Designing a minibinder against an SRPBCC domain-containing protein

The target is an SRPBCC domain-containing protein from Chitinophagaceae, possibly a single domain of it. All structures and binding effects here are model predictions, and experiments might show something different.

Target sequence: MKHNTSDFNCSITVPASASRAFQSICNVDAWWTTDLHGNTQHLNDSFTVAFYGETFVKFLITEMLPEKKIIWLVTDCYLHWIENKHEWTNTRVIWEIVQQGNQTHIHMTHEGLIPSAECYASCKEGWNEHIRGSLFQLLTQGKGNPVLPK

Starting design: NSDLDFIEYLLEMLIAIYEYILEAEEEGGEDDEDEIETGRQNFPFYFRMLLRAIDRVLEKERRRQQQ

The predicted pose of the binder on its target:
Amino acid sequence: MKHNTSDFNCSITVPASASRAFQSICNVDAWWTTDLHGNTQHLNDSFTVAFYGETFVKFLITEMLPEKKIIWLVTDCYLHWIENKHEWTNTRVIWEIVQQGNQTHIHMTHEGLIPSAECYASCKEGWNEHIRGSLFQLLTQGKGNPVLPK
Amino acid sequence: NSDLDFIEYLLEMLIAIYEYILEAEEEGGEDDEDEIETGRQNFPFYFRMLLRAIDRVLEKERRRQQQ
Repeated sequence: MKHNTSDFNCSITVPASASRAFQSICNVDAWWTTDLHGNTQHLNDSFTVAFYGETFVKFLITEMLPEKKIIWLVTDCYLHWIENKHEWTNTRVIWEIVQQGNQTHIHMTHEGLIPSAECYASCKEGWNEHIRGSLFQLLTQGKGNPVLPK
Repeated sequence: NSDLDFIEYLLEMLIAIYEYILEAEEEGGEDDEDEIETGRQNFPFYFRMLLRAIDRVLEKERRRQQQ
């Protein structure tokens, strides 16, 4: 029974259009990792992101409302440093985009990534660094800081 | 213990980035320069993640000693 749990979430606000925000989120290798395989642009696309060692995450895009919403379903993963290697499988990464004037708010919820998860502390820090750092930099300065190939 | 395993993972990654930068600098070339600059930007990014993981371990130990 779960108490005091909430899905991880992270928000940034950028002086960019909703169209630019949507496109940048979908350009996963521009902000998250350059070890990207598959397609990230359309509903029903699938893709895999990979990191140092054996770590990878596979996604299926299950919802895409242009400039407004994207849902990535985690279909498989391997998180090298924890015992529950497949902990992200069947969780969802939900992106919501709202433009208010010349500012755009990007809100990400990782449904199923909760404080009781084995990876929560490390995965929370990884999401914060990539979203608040790299994606923010991509949208404000034109260049992200994705993980290099292993 | 997952924080300690994450620290080890980050250390291995940071060492790999550093060694890659060193090899690229020795070989030279224009394409290598872009990769060197990306590595220089990535290193502090993951180093902050390492420091935060270490801080979590130290804070947990401080709280245990206050019990």

The 67-residue binder meets the target with two helices. On helix 1, binder D5, F6 and Y9 gather around target W81, while Y9, E12, M13 and A16 lie against target Y52. Binder Y20, with T38 from helix 2, rests on target L148. Further along helix 2, binder Q41 and N42 hydrogen-bond to the target loop carrying N145 and P146, and the stretch from F45 to R56 follows the target helix bearing A121, E125, E129 and H130.

Every change is made in the binder. Each variant is built on and compared with the template, the best design so far.

1. Q: True or false: the Y9→W/Q41→Y/R52→N variant is predicted to outperform the template in binding the target.
A: False, it is predicted to underperform badly. In the template, binder Y9 nestles against target Y52, H80 and W81 and hydrogen-bonds to target T55 and the Y52 backbone. Tryptophan is larger and lacks its hydroxyl. Binder Q41 bonds to target N145 through its backbone, and R52 forms salt bridges with target E125 and E129, which asparagine cannot. The variant has no reliable placement, so the cause stays open.

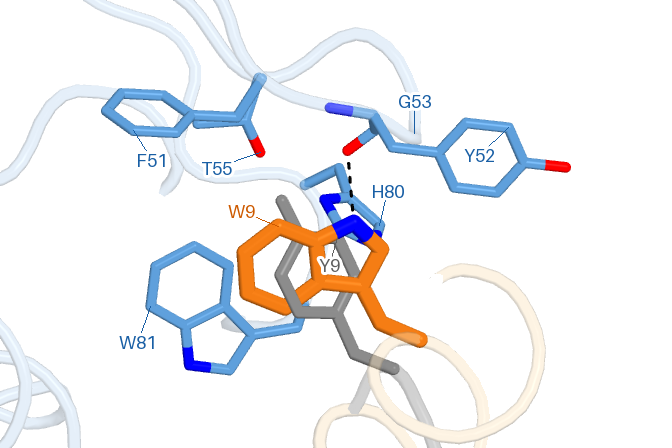
Y9→W near target Y52, T55, H80 and W81, with the old side chain gray, the new one orange and target residues blue. Throughout, dashed lines are the polar contacts of just the one model drawn; the description keeps to bonds found in a majority of the models.

2. Q: Describe the change in predicted affinity resulting from S2→Q/F6→W/E12→R.
A: Predicted affinity falls. Binder Q2 rests on target I82 and E118, where serine had bonded to the E118 backbone. Binder W6 keeps the phenylalanine's contacts with target W81 and S122, but R12 leaves target Y52. The unchanged binder Y9 also loses its hydrogen bonds and its contact with target W81, suggesting that helix 1 sits less well.

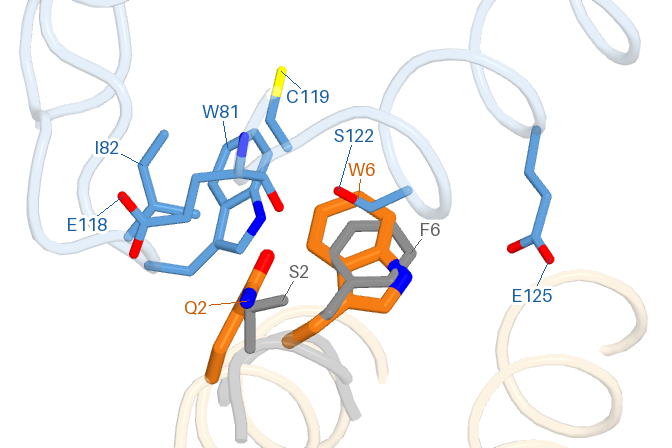
S2→Q and F6→W beside target W81, I82, E118 and S122.

3. Q: How is predicted binding affected by Y18→R/Y46→F/R52→S?
A: Very negatively. Binder Y18 has no steady contact with the target to lose. Phenylalanine at binder 46 removes the hydroxyl from a tyrosine that bonds to target H130, and serine at 52 removes the charge facing target E125 and E129. The model cannot place this variant with confidence, and the three effects cannot be separated.

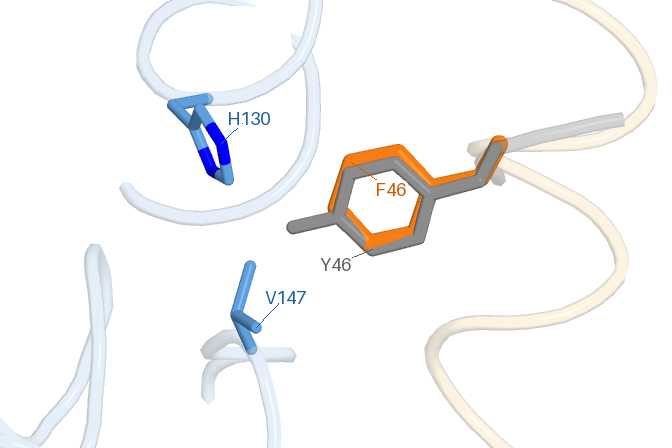
Y46→F near target H130 and V147, with the variant laid onto the template's pose.

4. Q: Assuming the Y20→H/F45→H/R52→P variant were built, would it beat the template at binding the target?
A: Probably not; it is predicted to fall short. Binder H20 gives up the tyrosine's contact with target L148. Binder H45 hydrogen-bonds to target E129, replacing the phenylalanine's packing against target E129 and H130. Binder P52 still touches target E125, but has no charge and may distort helix 2. Hydrogen bonds from binder Y9 to target T55 and binder N42 to target N145 also disappear.

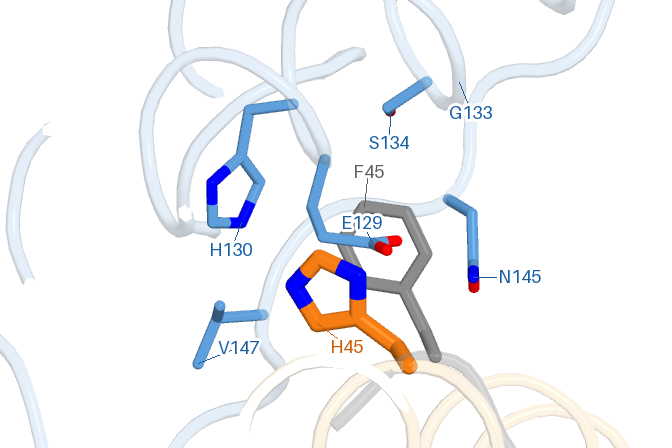
F45→H among target E129, H130, S134 and N145.

5. Q: Could you check whether R56→S is predicted to give the target a stronger partner than the template?
A: No, a much weaker one, with no dependable pose. Binder R56 lies against target A121, and serine is probably too short to do so. The arginine's charge may also suit this acidic stretch of the target. Its one modest contact in the template does not fully explain so large a loss.

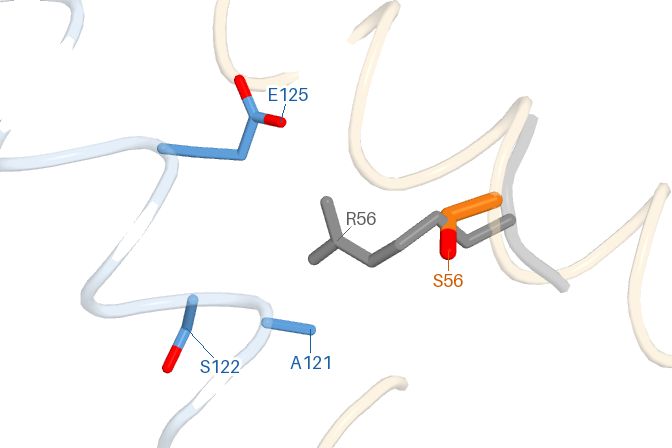
R56→S opposite target A121, S122 and E125.

6. Q: True or false: the F45→N variant is predicted to outperform the template in binding the target.
A: False, it is predicted to underperform. The ring of binder F45 covers target E129 and H130, whereas the asparagine variant finds no convincing position. Even charged and polar residues offer carbon surfaces for packing, so this result and the earlier histidine variant suggest that the spot prefers a nonpolar side chain.

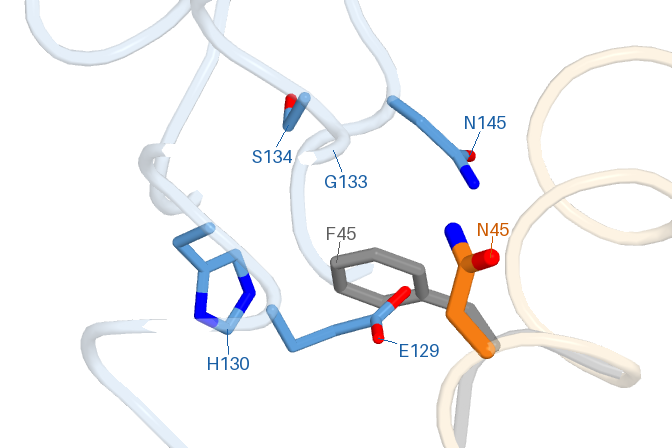
F45→N next to target E129, H130 and N145.

7. Q: Describe the change in predicted affinity resulting from Y20→Q/G39→L/F45→M.
A: Predicted affinity rises sharply, and this variant becomes the template. Binder Q20 lies against target K150, where tyrosine had rested on target L148. Binder L39 now covers that leucine, which glycine only grazed, and may also steady helix 2. Binder M45 keeps nonpolar contact with target E129 and H130. Elsewhere, binder D34 pairs with target K143, E35 reaches target L148 and Q41 bonds to target Q137, while binder T38 leaves target L148 and Y46 leaves target H130. No single change can claim the gain.

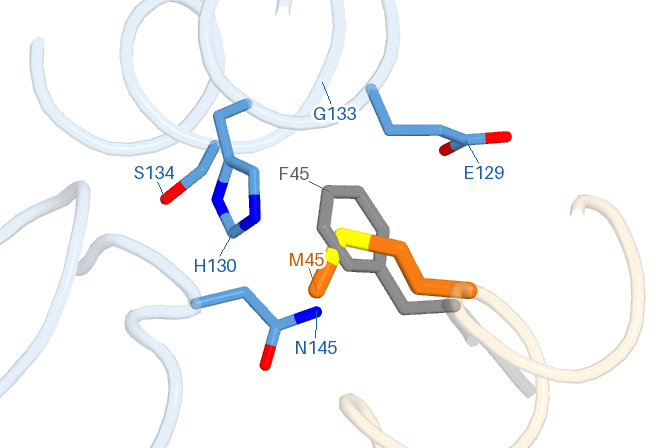
F45→M next to target E129, H130 and N145.

8. Q: How is predicted binding affected by A16→E/E35→L/M45→A?
A: It isn't, really, so the template stays. Binder E16 touches target Y52 as alanine did. Binder L35 only brushes target L148, and A45 largely gives up methionine's contact with target E129 and H130. New hydrogen bonds, from binder T38 to target K143 and binder Y46 to target H130, may compensate. Bulk at position 45 appears optional in this combination.

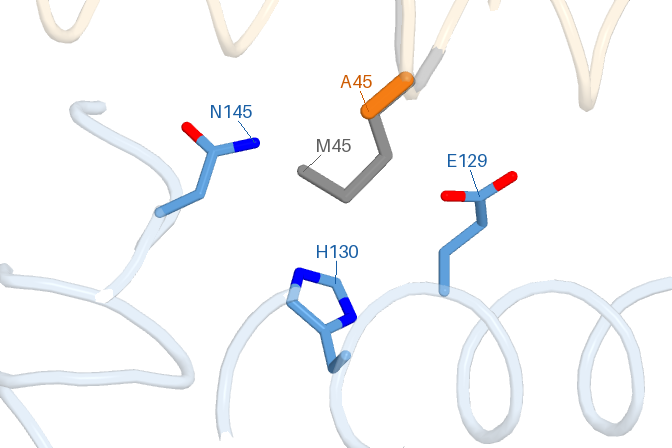
M45→A facing target E129, H130 and N145.

9. Q: Assuming the A16→E variant were built, would it beat the template at binding the target?
A: Probably not; they are predicted to be even. Binder E16 keeps the contact with target Y52 and extends to target K150. Despite the opposite charges, no salt bridge appears, and the extra contact earns it no place in the template.

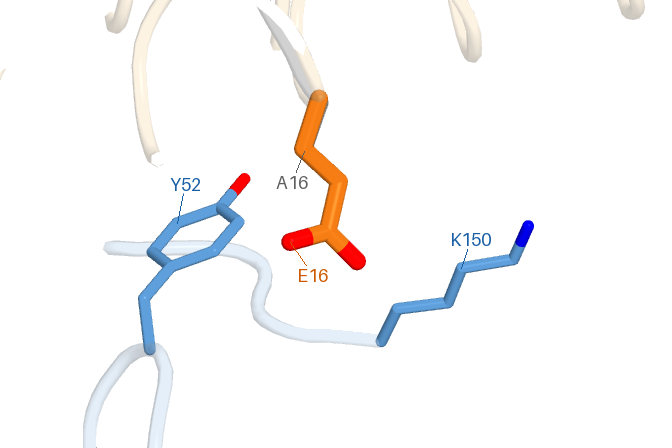
A16→E beside target Y52 and K150.

10. Q: Could you check whether E37→K/L39→I/R52→L is predicted to give the target a stronger partner than the template?
A: No, a far weaker one. Binder E37 only skims target K143, and K37, which may be repelled by it, makes no steady contact. Binder I39 still meets target L148, and L52 touches target E125 without the arginine's salt bridges. Binder D34 loses its pairing with target K143 and E35 leaves target L148, so disruption at that end of helix 2 may contribute.

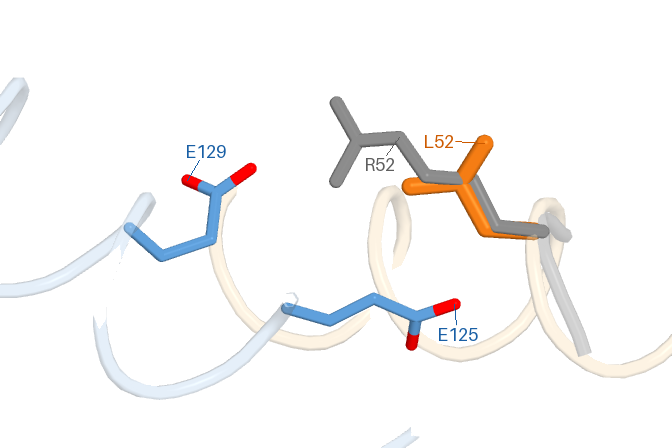
R52→L opposite target E125 and E129.

11. Q: True or false: the R52→A variant is predicted to outperform the template in binding the target.
A: False, the two are predicted to tie, and arginine stays. Binder A52 loses the salt bridges to target E125 and E129 and hardly reaches E125, while binder T38 returns to target L148. Exposed salt bridges often add little because water competes for the charges. Losing R52 is therefore a doubtful explanation for the earlier setbacks that included it.

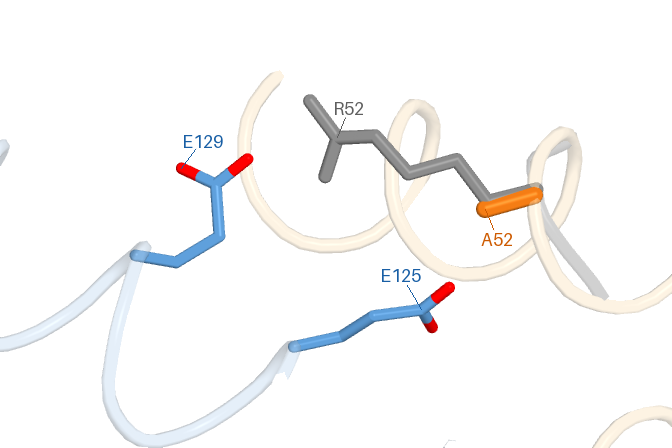
R52→A opposite target E125 and E129.

12. Q: Describe the change in predicted affinity resulting from S2→L/E37→D/M45→Q.
A: Predicted affinity falls. Binder L2 rests on target E118, which serine only grazes in this template, and D37 remains marginal to target K143. Binder Q45 hydrogen-bonds to target N145 and the E129 backbone but loses methionine's packing on target H130. Binder D5 leaves target W81, and N42 loses its bond to the target L148 backbone. A polar residue at 45 again accompanies a decline, though it is not isolated here.

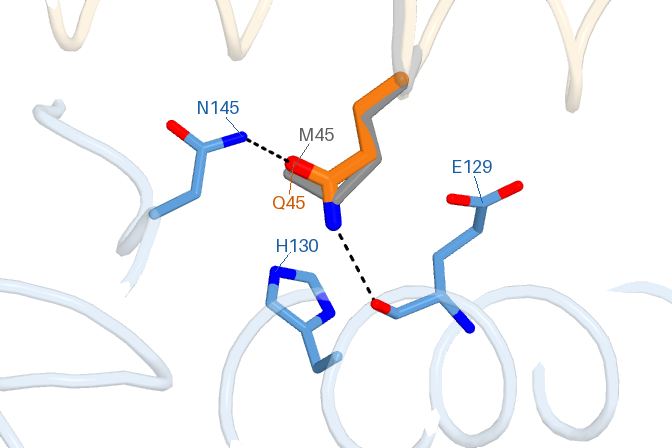
M45→Q among target E129, H130 and N145.

13. Q: How is predicted binding affected by M13→I?
A: Positively, and this variant becomes the template. Both side chains lie against target Y52, but the branched, less flexible isoleucine may seat the ring better. Nearby, binder Q20 gains contact with target Y52 and a hydrogen bond to the target L148 backbone, and binder E23 forms a salt bridge with target K150. These additions seem to outweigh a lost backbone bond from binder N42 to target N145.

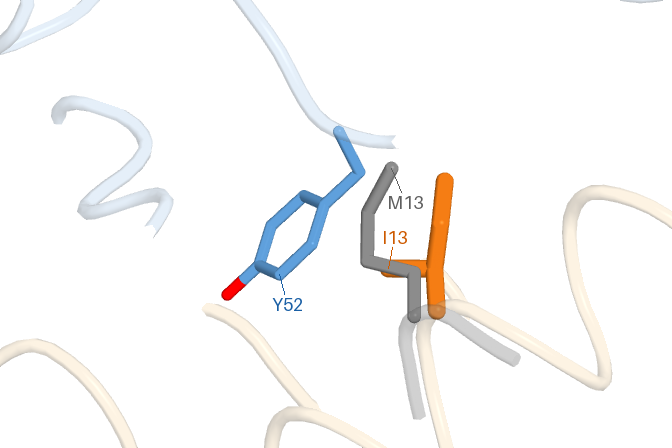
M13→I against target Y52.

14. Q: Assuming the E12→D/Y46→F/Q65→R variant were built, would it beat the template at binding the target?
A: Probably not; the prediction has them level. Binder 12 goes from grazing target H80 to no steady contact, and 65 makes none either way. Binder F46 lies against target Y52 and V147 just as tyrosine does, suggesting that the ring matters more than the hydroxyl in this template. Binder E35 replaces E23 as the partner of target K150, and binder Q20 loses its hold on target Y52 and L148.

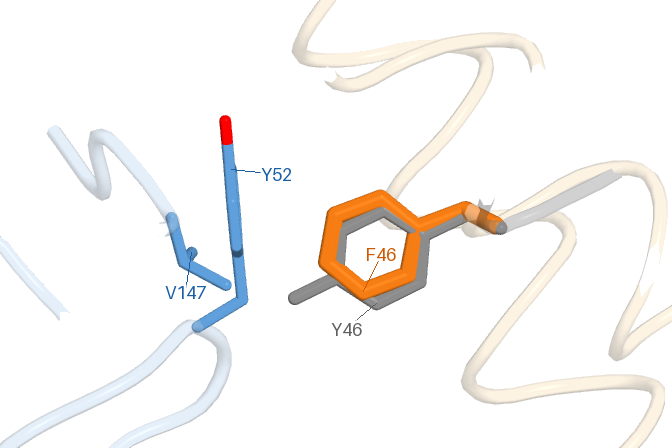
Y46→F beside target Y52 and V147.

15. Q: Could you check whether D34→E/N42→D/R48→Y is predicted to give the target a stronger partner than the template?
A: No, a much weaker one, which cannot be placed reliably. Binder D34 now scarcely meets target K143, but N42 hydrogen-bonds to target N145 and the backbone of P146 and L148. Aspartate has a similar shape yet cannot donate hydrogen bonds from its side chain. Tyrosine at binder 48 also removes the charge paired with target E129. Either loss could matter.

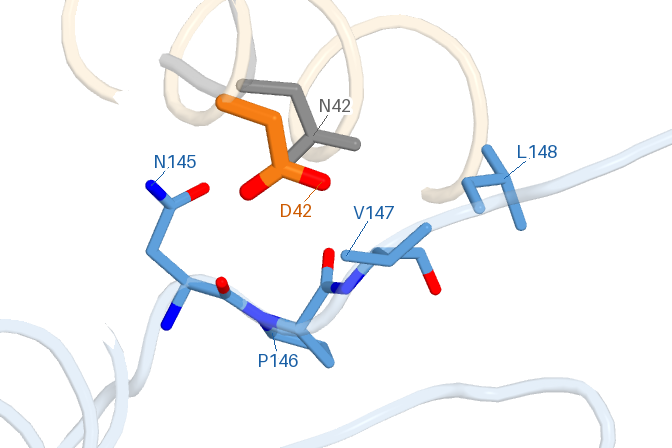
N42→D along target N145, P146, V147 and L148, with the variant laid onto the template's pose.

16. Q: True or false: the D5→N variant is predicted to outperform the template in binding the target.
A: False, they come out about equal in the prediction. Binder N5 stays against target W81 and adds a hydrogen bond to its backbone. That bond may simply replace one to water, and the negative charge seems unnecessary. The template keeps aspartate.

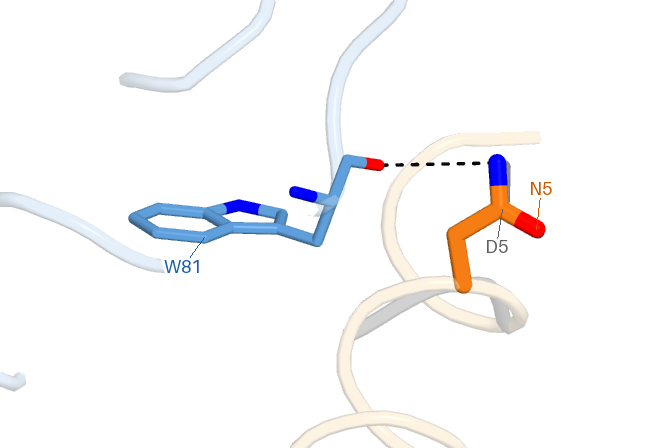
D5→N beside target W81.

17. Q: Describe the change in predicted affinity resulting from N42→K.
A: Predicted affinity falls steeply. Binder K42 lies along target N145, P146 and V147 and bonds to target H130 and the N145 backbone, but loses asparagine's bonds to the backbone of target P146 and L148. Binder Q20 also leaves target Y52, and E23 parts from target K150. The loop seems to need a short amide that can both donate and accept hydrogen bonds, which also fits the aspartate variant.

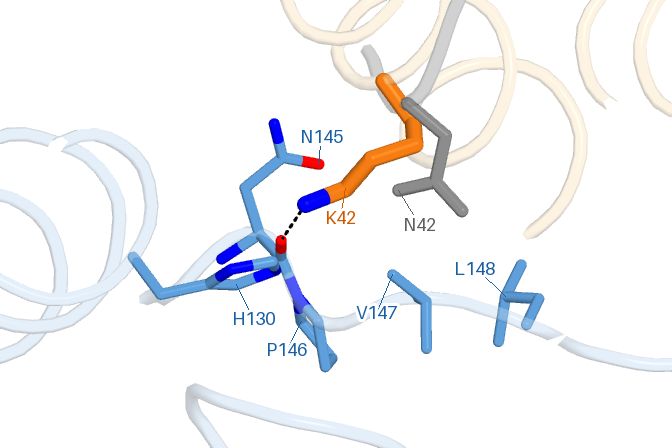
N42→K near target H130 and the loop from N145 to L148.

18. Q: How is predicted binding affected by F6→R?
A: Hardly at all, and phenylalanine stays. Binder R6 keeps the contacts with target W81 and S122, although binder M49 slips off target E125. Arginine's long chain and flat end can lie against an aromatic ring, which may explain why it serves about as well.

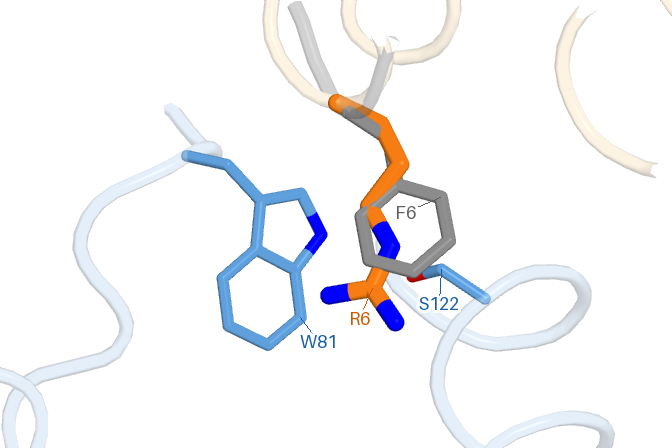
F6→R beside target W81 and S122.

The best design is variant 13, which carries M13→I/Y20→Q/G39→L/F45→M. It has a confidently modelled interface and is predicted to bind far better than the starting design.

Final design: NSDLDFIEYLLEILIAIYEQILEAEEEGGEDDEDEIETLRQNFPMYFRMLLRAIDRVLEKERRRQQQ

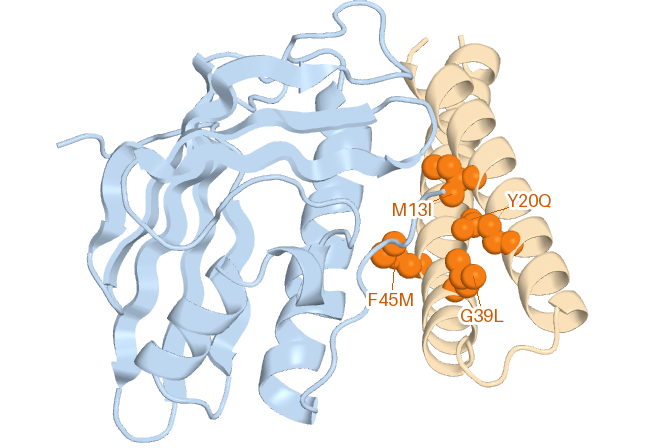
The final complex, with the target pale blue, the binder pale orange and side chains that differ from the start as orange spheres.

What does this target want? The predictions favor a binder that surrounds target Y52 while gripping the target loop from N145 to K150. Around Y52, they favor isoleucine at binder 13 and an aromatic ring at 46, with Y9 bridging to target T55, H80 and W81, though Y9 is never changed alone. At the loop, they favor asparagine at binder 42, supported by glutamine at 20 and leucine at 39, whose separate contributions are unknown.

Along the target helix, the predictions favor a nonpolar residue at binder 45 and arginine at 56, which in the final design touches target A121 and pairs with target E125. Binder positions 5, 6, 16 and 52 each tolerate a substitution without predicted gain. The predictions argue against lysine and perhaps aspartate at binder 42, serine at 56, and polar side chains at 45, even those that add hydrogen bonds.